Q: What is the target, and where does the binder sit?

A: It is a sensory rhodopsin transducer from Thermaceae, possibly one domain of it. An antibody Fv sits across exposed strands and neighbouring loops. All structures and binding outcomes here are computed predictions, not laboratory measurements.

Q: Here is the target: MAETSTKSGAQTWFVPDGYLPARGPEGTYVGHDCVCLLNTTSQEARIWLDIYFEDQDPVEGLEVRLLPKRCLHLRMDKPEMLGGFEMPREVPYALRVRSSVPIVVQYSRLDVTQANMAFLSVMGFPQDEG

And the starting Fv: VH: QVQLQESGPGLVAPSQSLSITCTVSGFSLTNFWLNWVRQPPGKGLEWLGMISGEGRTNYNSALKSRLSISKDNSKSQVFLKMNSLHTDDTARYYCARTQNMGLKYWGQGTTVTVSS VL: DIVLTQSPASLSASVGETVTITCRASGNVDDKVAWYQQKQGKSPQLLVYYGYFLADGVPSRFSGSGSGTQYSLKINSLQPDDFGSYYCQHTDDKPYTFGGGTKLEIK

Predicted complex (target, then binder):
């Protein structure tokens, strides 16, 4: 009997429109963005973030661990979640997310610089294997 | 290319202050943590402290009353100052940059001798 | 502060042997352990981060393992170039303390 493999997600994803907003006014909410990662497999995911900028060289190979059958909401405003990298605020960037196993990637941003606030959420763009 | 280079006084008298400069290139000091580590002759590594991209500092608990770390982002320089030197402070002093919660990039180090 | 107890303090071994160096933390460091190699007269070089990931360019005969408070660095098939000192470090909570070191000498 031939074994079948089941794929949930992809091993490479892109988020072309990254932006860590300013903190905003004092209050309950703080401006931030988030990369949401889902590992549905039975294997630990080694995940690498490659950060691309408009006018500086990329920062590649920021590594994140994600246990089997877990999610992680990676706050881009928290350097300890990025291995000590500090994402600049108000600077456009893009992400390539690489993983040792198939994962699912979502991006979100909360901008609280104005009273009406703005929130977006978008799925990452998965790379086909072929 | 990421590069770090320390420069310091070489020889310093006891009770005086030590100042060492780490000059970096290939990255912005606003994006990464910078650490200071020392190594006395024939002995192990000792973490002295760090400065974050935003400028927050943390120090070795035993030494913090004598240590100060600062930086000038525009000059790509990080500074270590240590007061009230003793001969036990004789060591090679390194600066190092954190990546993935490890010290991935190191300077060559600079030797400081504390002697009368 | 987390104290790292590294053992052995010194170790002699022959080319081709396998050695293991251990690092015990006084509290849980949640796999935030790094290992460094330092050859005489040189700066330390990162070997392992997050407990078991190899840094770029590190040969696969090196491996890190462990969890909680107990961590190990294993070197398979020792080569002459592996001579030197080895240090563990935790990076969970500040201060980011080092272990006392292990001097590896080739017989």
């Amino acid at each position: 009997m031939a074994e079948t493999s089941t794929k949930s997600g992809a091993q490479t994803w892109f988020v072309p429109d990254g932006y860590l907003p300013a903190r905003g006014p004092e209050g309950t909410y703080v401006g931030h963005d988030c990369v949401c990662l889902l590992n549905t497999t039975s294997q630990e995911a080694r995940i690498w973030l490659d950060i691309y900028f408009e006018d500086q060289d990329p920062v590649e190979g920021l590594e994140v661990r994600l246990l089997p059958k877990r999610c992680l909401h990676l706050r881009m405003d928290k350097p300890e979640m990025l291995g000590g990298f500090e994402m600049p605020r108000e600077v456009p960037y893009a992400l390539r997310v690489r993983s040792s196993v198939p994962i699912v990637v979502q991006y979100s941003r909360l901008d609280v610089t104005q009273a009406n606030m703005a929130f977006l959420s978008v799925m990452g763009f998965p790379q086909d294997e072929g | 290319q990421v590069q770090l280079q320390e420069s310091g006084p070489g020889l310093v008298a006891p009770s005086q202050s030590l100042s060492i400069t780490c000059t970096v290139s290939g990255f912005s000091l606003t994006n990464f943590w910078l650490n200071w580590v020392r190594q006395p002759p024939g002995k192990g590594l000792e973490w002295l402290g760090m400065i974050s991209g935003e400028g927050r500092t943390n120090y070795n608990s035993a030494l913090k009353s004598r240590l100060s770390i600062s930086k000038d982002n525009s000059k790509s320089q990080v500074f270590l100052k240590m007061n009230s030197l003793h001969t036990d402070d004789t060591a090679r002093y390194y600066c190092a940059r954190t990546q993935n919660m490890g010290l991935k990039y190191w300077g060559q180090g600079t030797t400081v001798t504390v002697s009368s | 502060d987390i104290v790292l107890t590294q053992s052995p303090a010194s170790l002699s071994a022959s080319v081709g042997e396998t050695v293991t160096i251990t690092c015990r933390a006084s509290g849980n460091v949640d796999d935030k352990v790094a290992w460094y190699q330092q050859k005489q007269g040189k700066s330390p070089q990162l070997l392992v981060y997050y407990g078991y990931f190899l840094a770029d360019g590190v040969p696969s005969r090196f491996s890190g393992s462990g969890s909680g408070t107990q961590y190990s660095l294993k070197i398979n098939s020792l080569q002459p170039d592996d001579f030197g000192s080895y240090y563990c470090q935790h990076t969970d909570d500040k201060p980011y303390t080092f272990g006392g070191g292990t001097k590896l000498e080739i017989k």

How do they meet?

A: Heavy-chain residues carry H:, light-chain residues L:, and target residues no prefix; numbering is sequential along each chain. The heavy chain covers V59 to E63 and P79 to E86, while the light chain faces R46, E63 and R65.

Q: Would H:N31Y + L:Y50S hurt binding?

A: Yes, it's predicted to hurt. In CDR-H1, tyrosine reaches Q56 and P88 but gives up one of asparagine's hydrogen bonds to the E86 backbone. In CDR-L2, serine loses the ring's packing against E63. Either loss could be responsible.

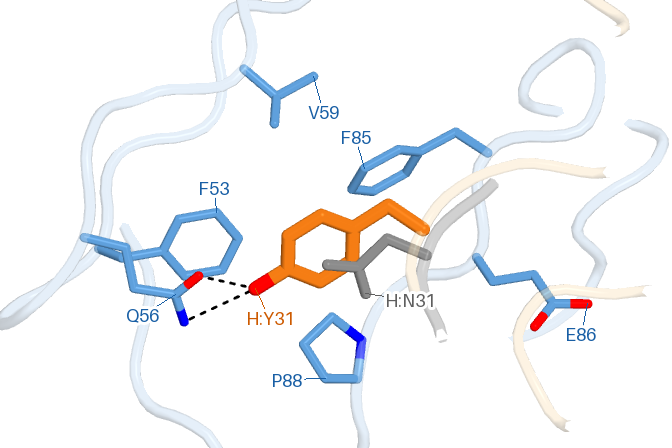
H:N31Y near target Q56, F85, E86 and P88, with the old side chain gray, the new one orange and target residues blue. Throughout, dashed lines are the polar contacts of just the one model drawn; the text follows the consensus of the predictions, so the two can differ.

Q: What verdict would you give H:F32K + L:Y50R?

A: Very unfavourable; predicted binding falls sharply, with no reliable placement of the antibody. H:F32 in CDR-H1 normally rests on V59 and F85, a hydrophobic patch that probably suits lysine poorly. L:Y50's ring also leaves E63, so the blame is unresolved.

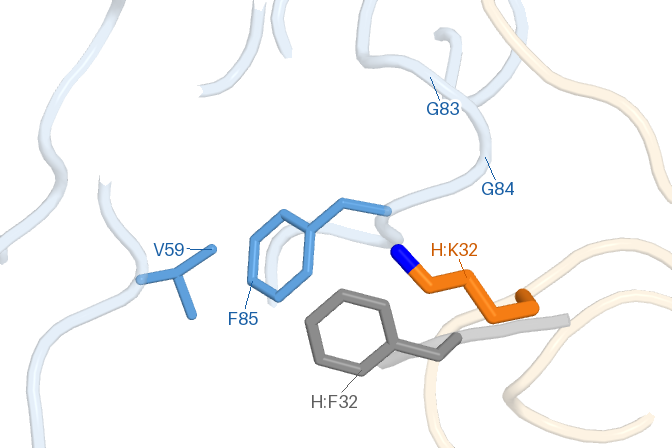
H:F32K with target V59, G83, G84 and F85.

Q: Is H:G53N + L:D31T a poorer binder than the running best?

A: Yes, far poorer in the prediction, and its position is uncertain. The backbone of H:G53 in CDR-H2 hydrogen-bonds to E86, perhaps leaving little room for a side chain. Threonine in CDR-L1 also cannot replace L:D31's salt bridge to R65.

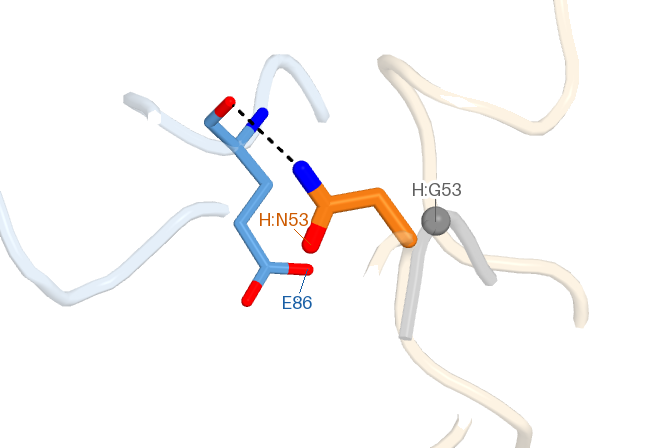
H:G53N beside target E86.

Q: Does H:N31L + H:Q99H undermine the running best?

A: No, it's expected to keep pace. Leucine trades a hydrogen bond to E86 for packing on P88, keeping F85 and the backbone pairing. Histidine in CDR-H3 only grazes the strand where glutamine bonded to E60's backbone and touched L62. The starting design stays.

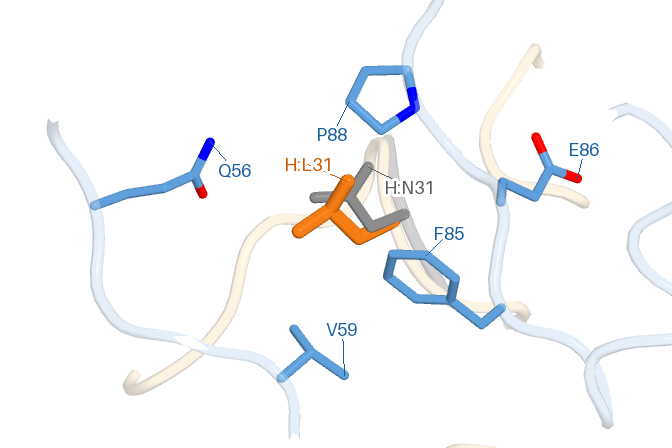
H:N31L with target Q56, V59, F85, E86 and P88.

Q: With H:W33Y + L:Y49F, would the binder hold more firmly?

A: No, much less firmly, as modelled. Tryptophan in CDR-H1 spans P79, E80 and G84 and hydrogen-bonds to E86; the smaller tyrosine keeps only P79. Framework residue L:Y49 loses the hydroxyl that bonded to E63, and its replacement lies against R65. The whole antibody shifts, suggesting that one or both help position it.

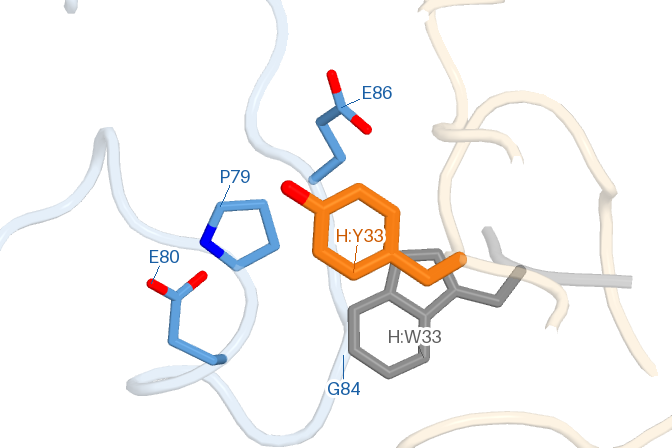
H:W33Y with target P79, E80, G84 and E86.

Q: Would H:S52H + L:Y50F + L:F53T hurt?

A: No, likely no real effect on predicted binding. H:52 in CDR-H2 still just brushes E86, and L:F50 keeps a ring on E63. In CDR-L2, L:T53 exchanges packing on R46, E63 and R65 for a hydrogen bond to R65. A new salt bridge from L:K94 to E80 may help compensate. Nothing is carried forward.

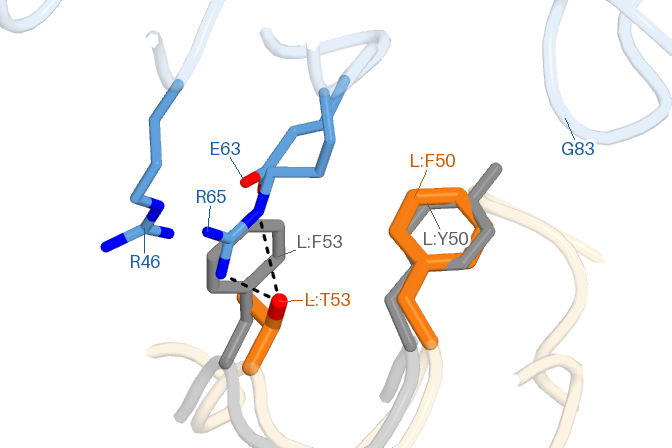
L:F53T and L:Y50F with target R46, E63, R65 and G83.

Q: Your verdict on H:N100H + L:Y49G + L:F53L?

A: Strongly unfavourable; predicted binding drops, and no dependable arrangement emerges. H:N100 in CDR-H3 normally hydrogen-bonds to the backbone of G61, E63 and G83. Altering it while removing both light-chain rings from E63 probably disturbs too much at once.

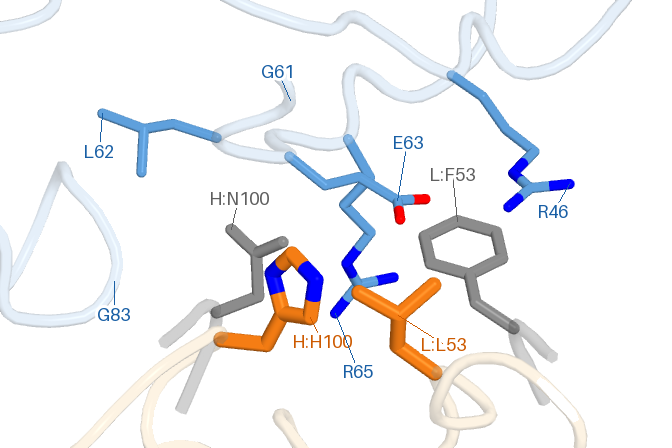
H:N100H and L:F53L with target R46, G61, L62, E63, R65 and G83.

Q: Is H:S28Y + L:A55K a poorer binder?

A: No, it's predicted to be better, and becomes the running best. In CDR-H1, tyrosine reaches Q56, where serine made no lasting contact. L:55 in CDR-L2 has no stable contact before or after. The added packing is a plausible cause, though it isn't isolated.

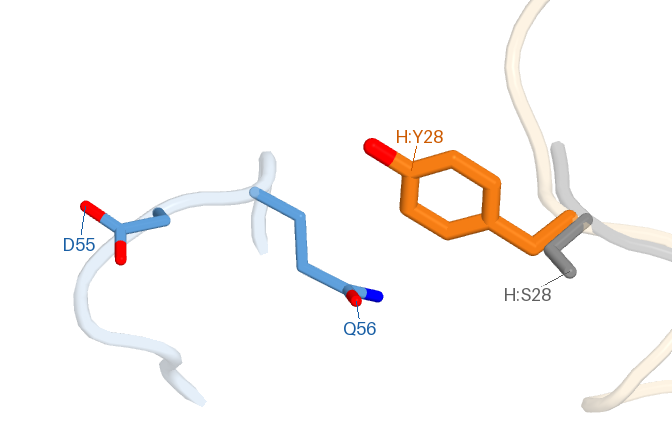
H:S28Y with target D55 and Q56.

Q: Does L:Y52D + L:Y96W undermine that design?

A: No, the prediction says it builds on it, and both mutations are kept. In CDR-L2, tyrosine's hydrogen bonds to E44 and R65 give way to an aspartate salt bridge with R65, while L:D31 loses its packing there. Charge pairing may explain the gain. L:96 in CDR-L3 makes no persistent target contact either way.

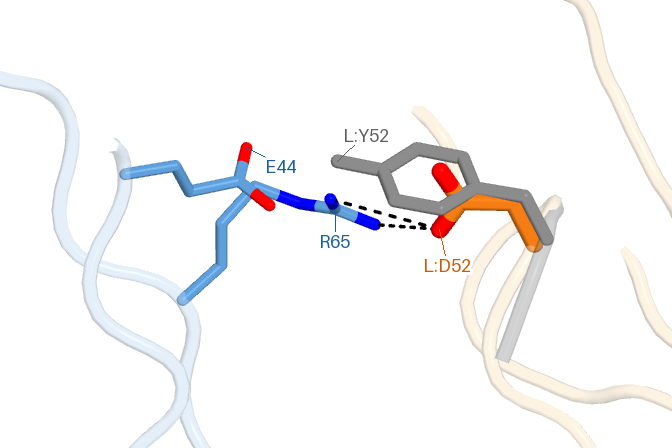
L:Y52D with target E44 and R65.

Q: Would H:Y28S + H:M101K give a firmer hold?

A: No, about as firm as before in the model. Serine gives up Q56. Lysine in CDR-H3 turns methionine's packing on E80 into a salt bridge and preserves the backbone bond to G83. The light chain also gains contacts with R46, V64 and E80. Gains and losses may cancel, and the running best stands.

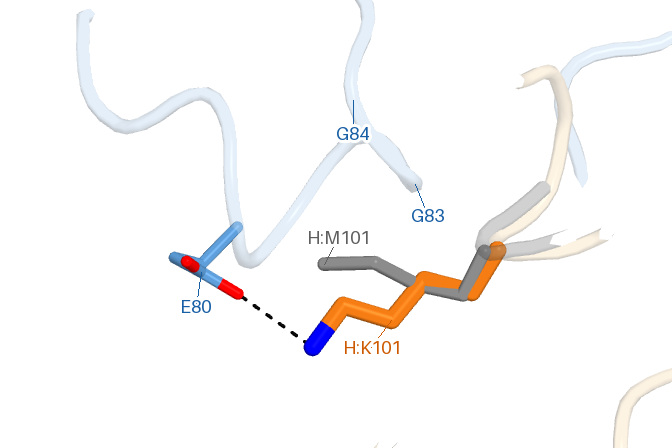
H:M101K with target E80, G83 and G84.

Q: Would H:N31L + H:R56K + L:K94Y hurt?

A: No, little change is expected, and none is retained. Leucine again picks up P88 at the cost of a hydrogen bond to E86. H:56 in CDR-H2 and L:94 in CDR-L3 have no regular target contact before or after.

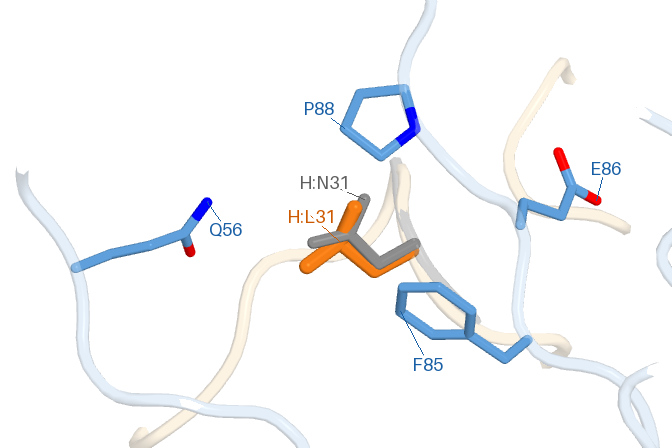
H:N31L with target Q56, F85, E86 and P88.

Q: What verdict for H:E54R + H:N100Y?

A: Very unfavourable; computed binding goes far down. Arginine in CDR-H2 replaces a like-charge pairing with a salt bridge to E86, but loses the backbone bond and approaches positive R89. Tyrosine at H:100 loses L62 and the bond to E63's backbone. H:Q99 and L:F53 also shed packing, so the bulky ring may disrupt a close fit.

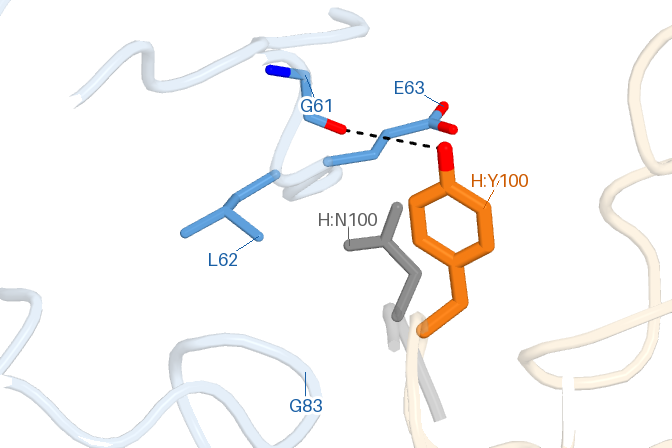
H:N100Y with target G61, L62, E63 and G83.

Q: Is H:F32Y + L:Y49E a poorer binder?

A: Yes, predicted to be much poorer, with no trustworthy binding position. A hydroxyl joins the ring facing hydrophobic V59 and F85, and a negative charge replaces the tyrosine bonded to E63. Burying the hydroxyl or repelling E63 could each be costly.

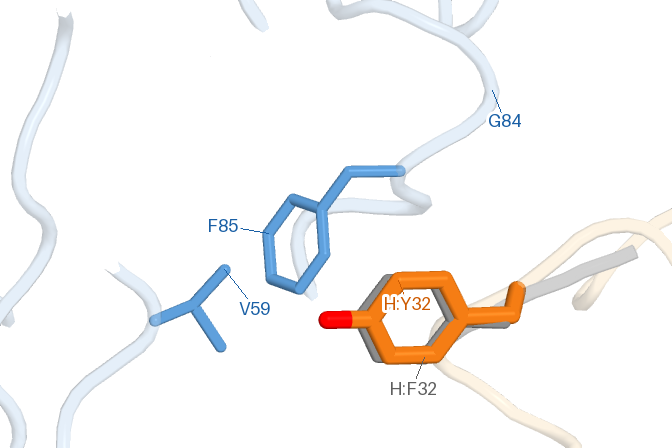
H:F32Y with target V59, G84 and F85.

Q: Does H:N100Q + L:D52S undermine the running best?

A: Yes, it's predicted to undermine it. Glutamine still bonds to E63 and G83 but loses G61 and L62, suggesting that asparagine's shorter reach fits better. Serine abandons the R65 salt bridge, and neighbouring L:Y50 loses its backbone bond to R65. Both mutations may contribute.

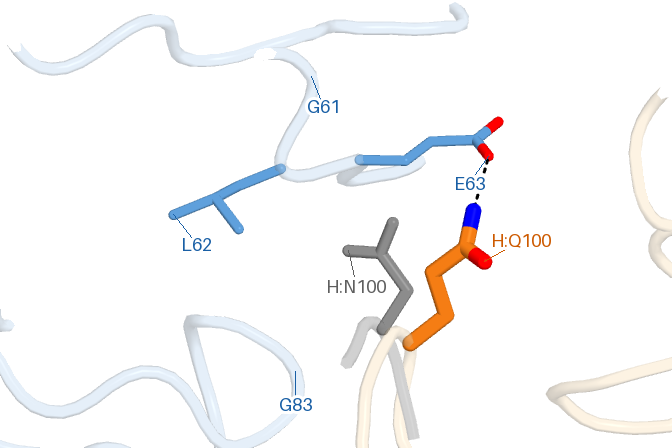
H:N100Q with target G61, L62, E63 and G83.

Q: With H:G53D + L:D31R, would it hold more firmly?

A: No, far less firmly by prediction, and the complex cannot be placed with confidence. Aspartate brings bulk and negative charge to where glycine meets E86. L:D31 now only skims R65, but arginine there could repel it.

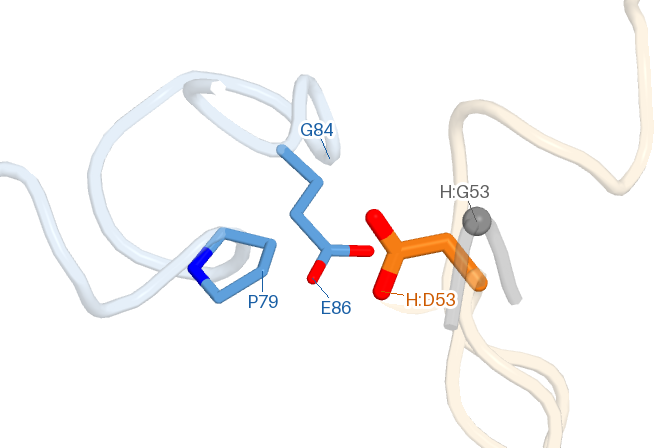
H:G53D with target P79, G84 and E86.

Q: Would H:Y28I + H:N31Q + H:S52T hurt?

A: No, it should help, according to the model, and all three are kept. Isoleucine maintains the packing on Q56. Glutamine loses one bond to E86 but keeps F85 and the backbone pairing, adding P88 and a hydrogen bond to Q56. Threonine, like serine, scarcely meets E86. Glutamine's reach may help, but tyrosine made similar contacts in a round that fared worse, so the credit is uncertain.

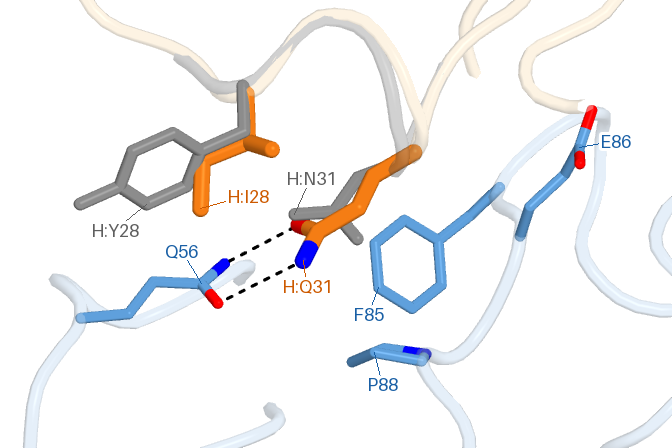
H:N31Q and H:Y28I with target Q56, F85, E86 and P88.

Q: Which design is best overall?

A: That last one, carrying H:S28I + H:N31Q + H:S52T + L:Y52D + L:A55K + L:Y96W. It is predicted to bind far better than the start, with a confidently modelled interface.

Its sequence is: VH: QVQLQESGPGLVAPSQSLSITCTVSGFILTQFWLNWVRQPPGKGLEWLGMITGEGRTNYNSALKSRLSISKDNSKSQVFLKMNSLHTDDTARYYCARTQNMGLKYWGQGTTVTVSS VL: DIVLTQSPASLSASVGETVTITCRASGNVDDKVAWYQQKQGKSPQLLVYYGDFLKDGVPSRFSGSGSGTQYSLKINSLQPDDFGSYYCQHTDDKPWTFGGGTKLEIK

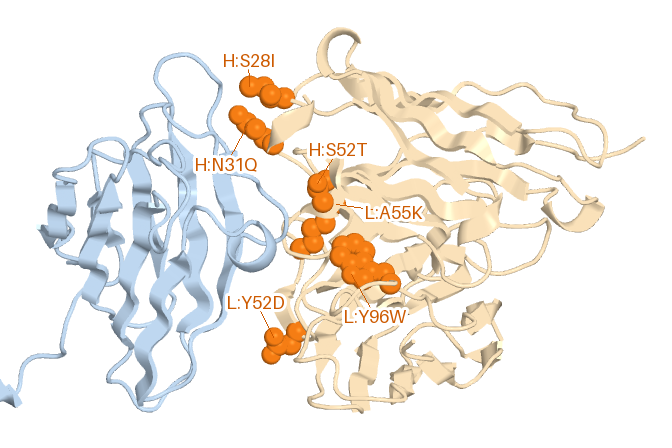
The final complex, with the target pale blue, the binder pale orange and side chains that differ from the start as orange spheres.

Q: What does this target want from a binder?

A: Mutations always came in groups, so individual preferences are inferences. The predictions favour a preserved core: phenylalanine at H:32 on V59 and F85, tryptophan at H:33 across P79 to E86, glycine at H:53 beside E86, asparagine at H:100 along the target's backbone, and tyrosine at L:49 bonding to E63.

Around it, they favour aspartates at L:31 and L:52 facing R65, a ring at L:50, a larger hydrophobic side chain at H:28 against Q56, and glutamine at H:31 reaching Q56 and P88. They argue against crowding H:53 or H:100, adding polarity at H:32, and placing like charges against E63 or R65. A new salt bridge alone is no promise of better predicted binding.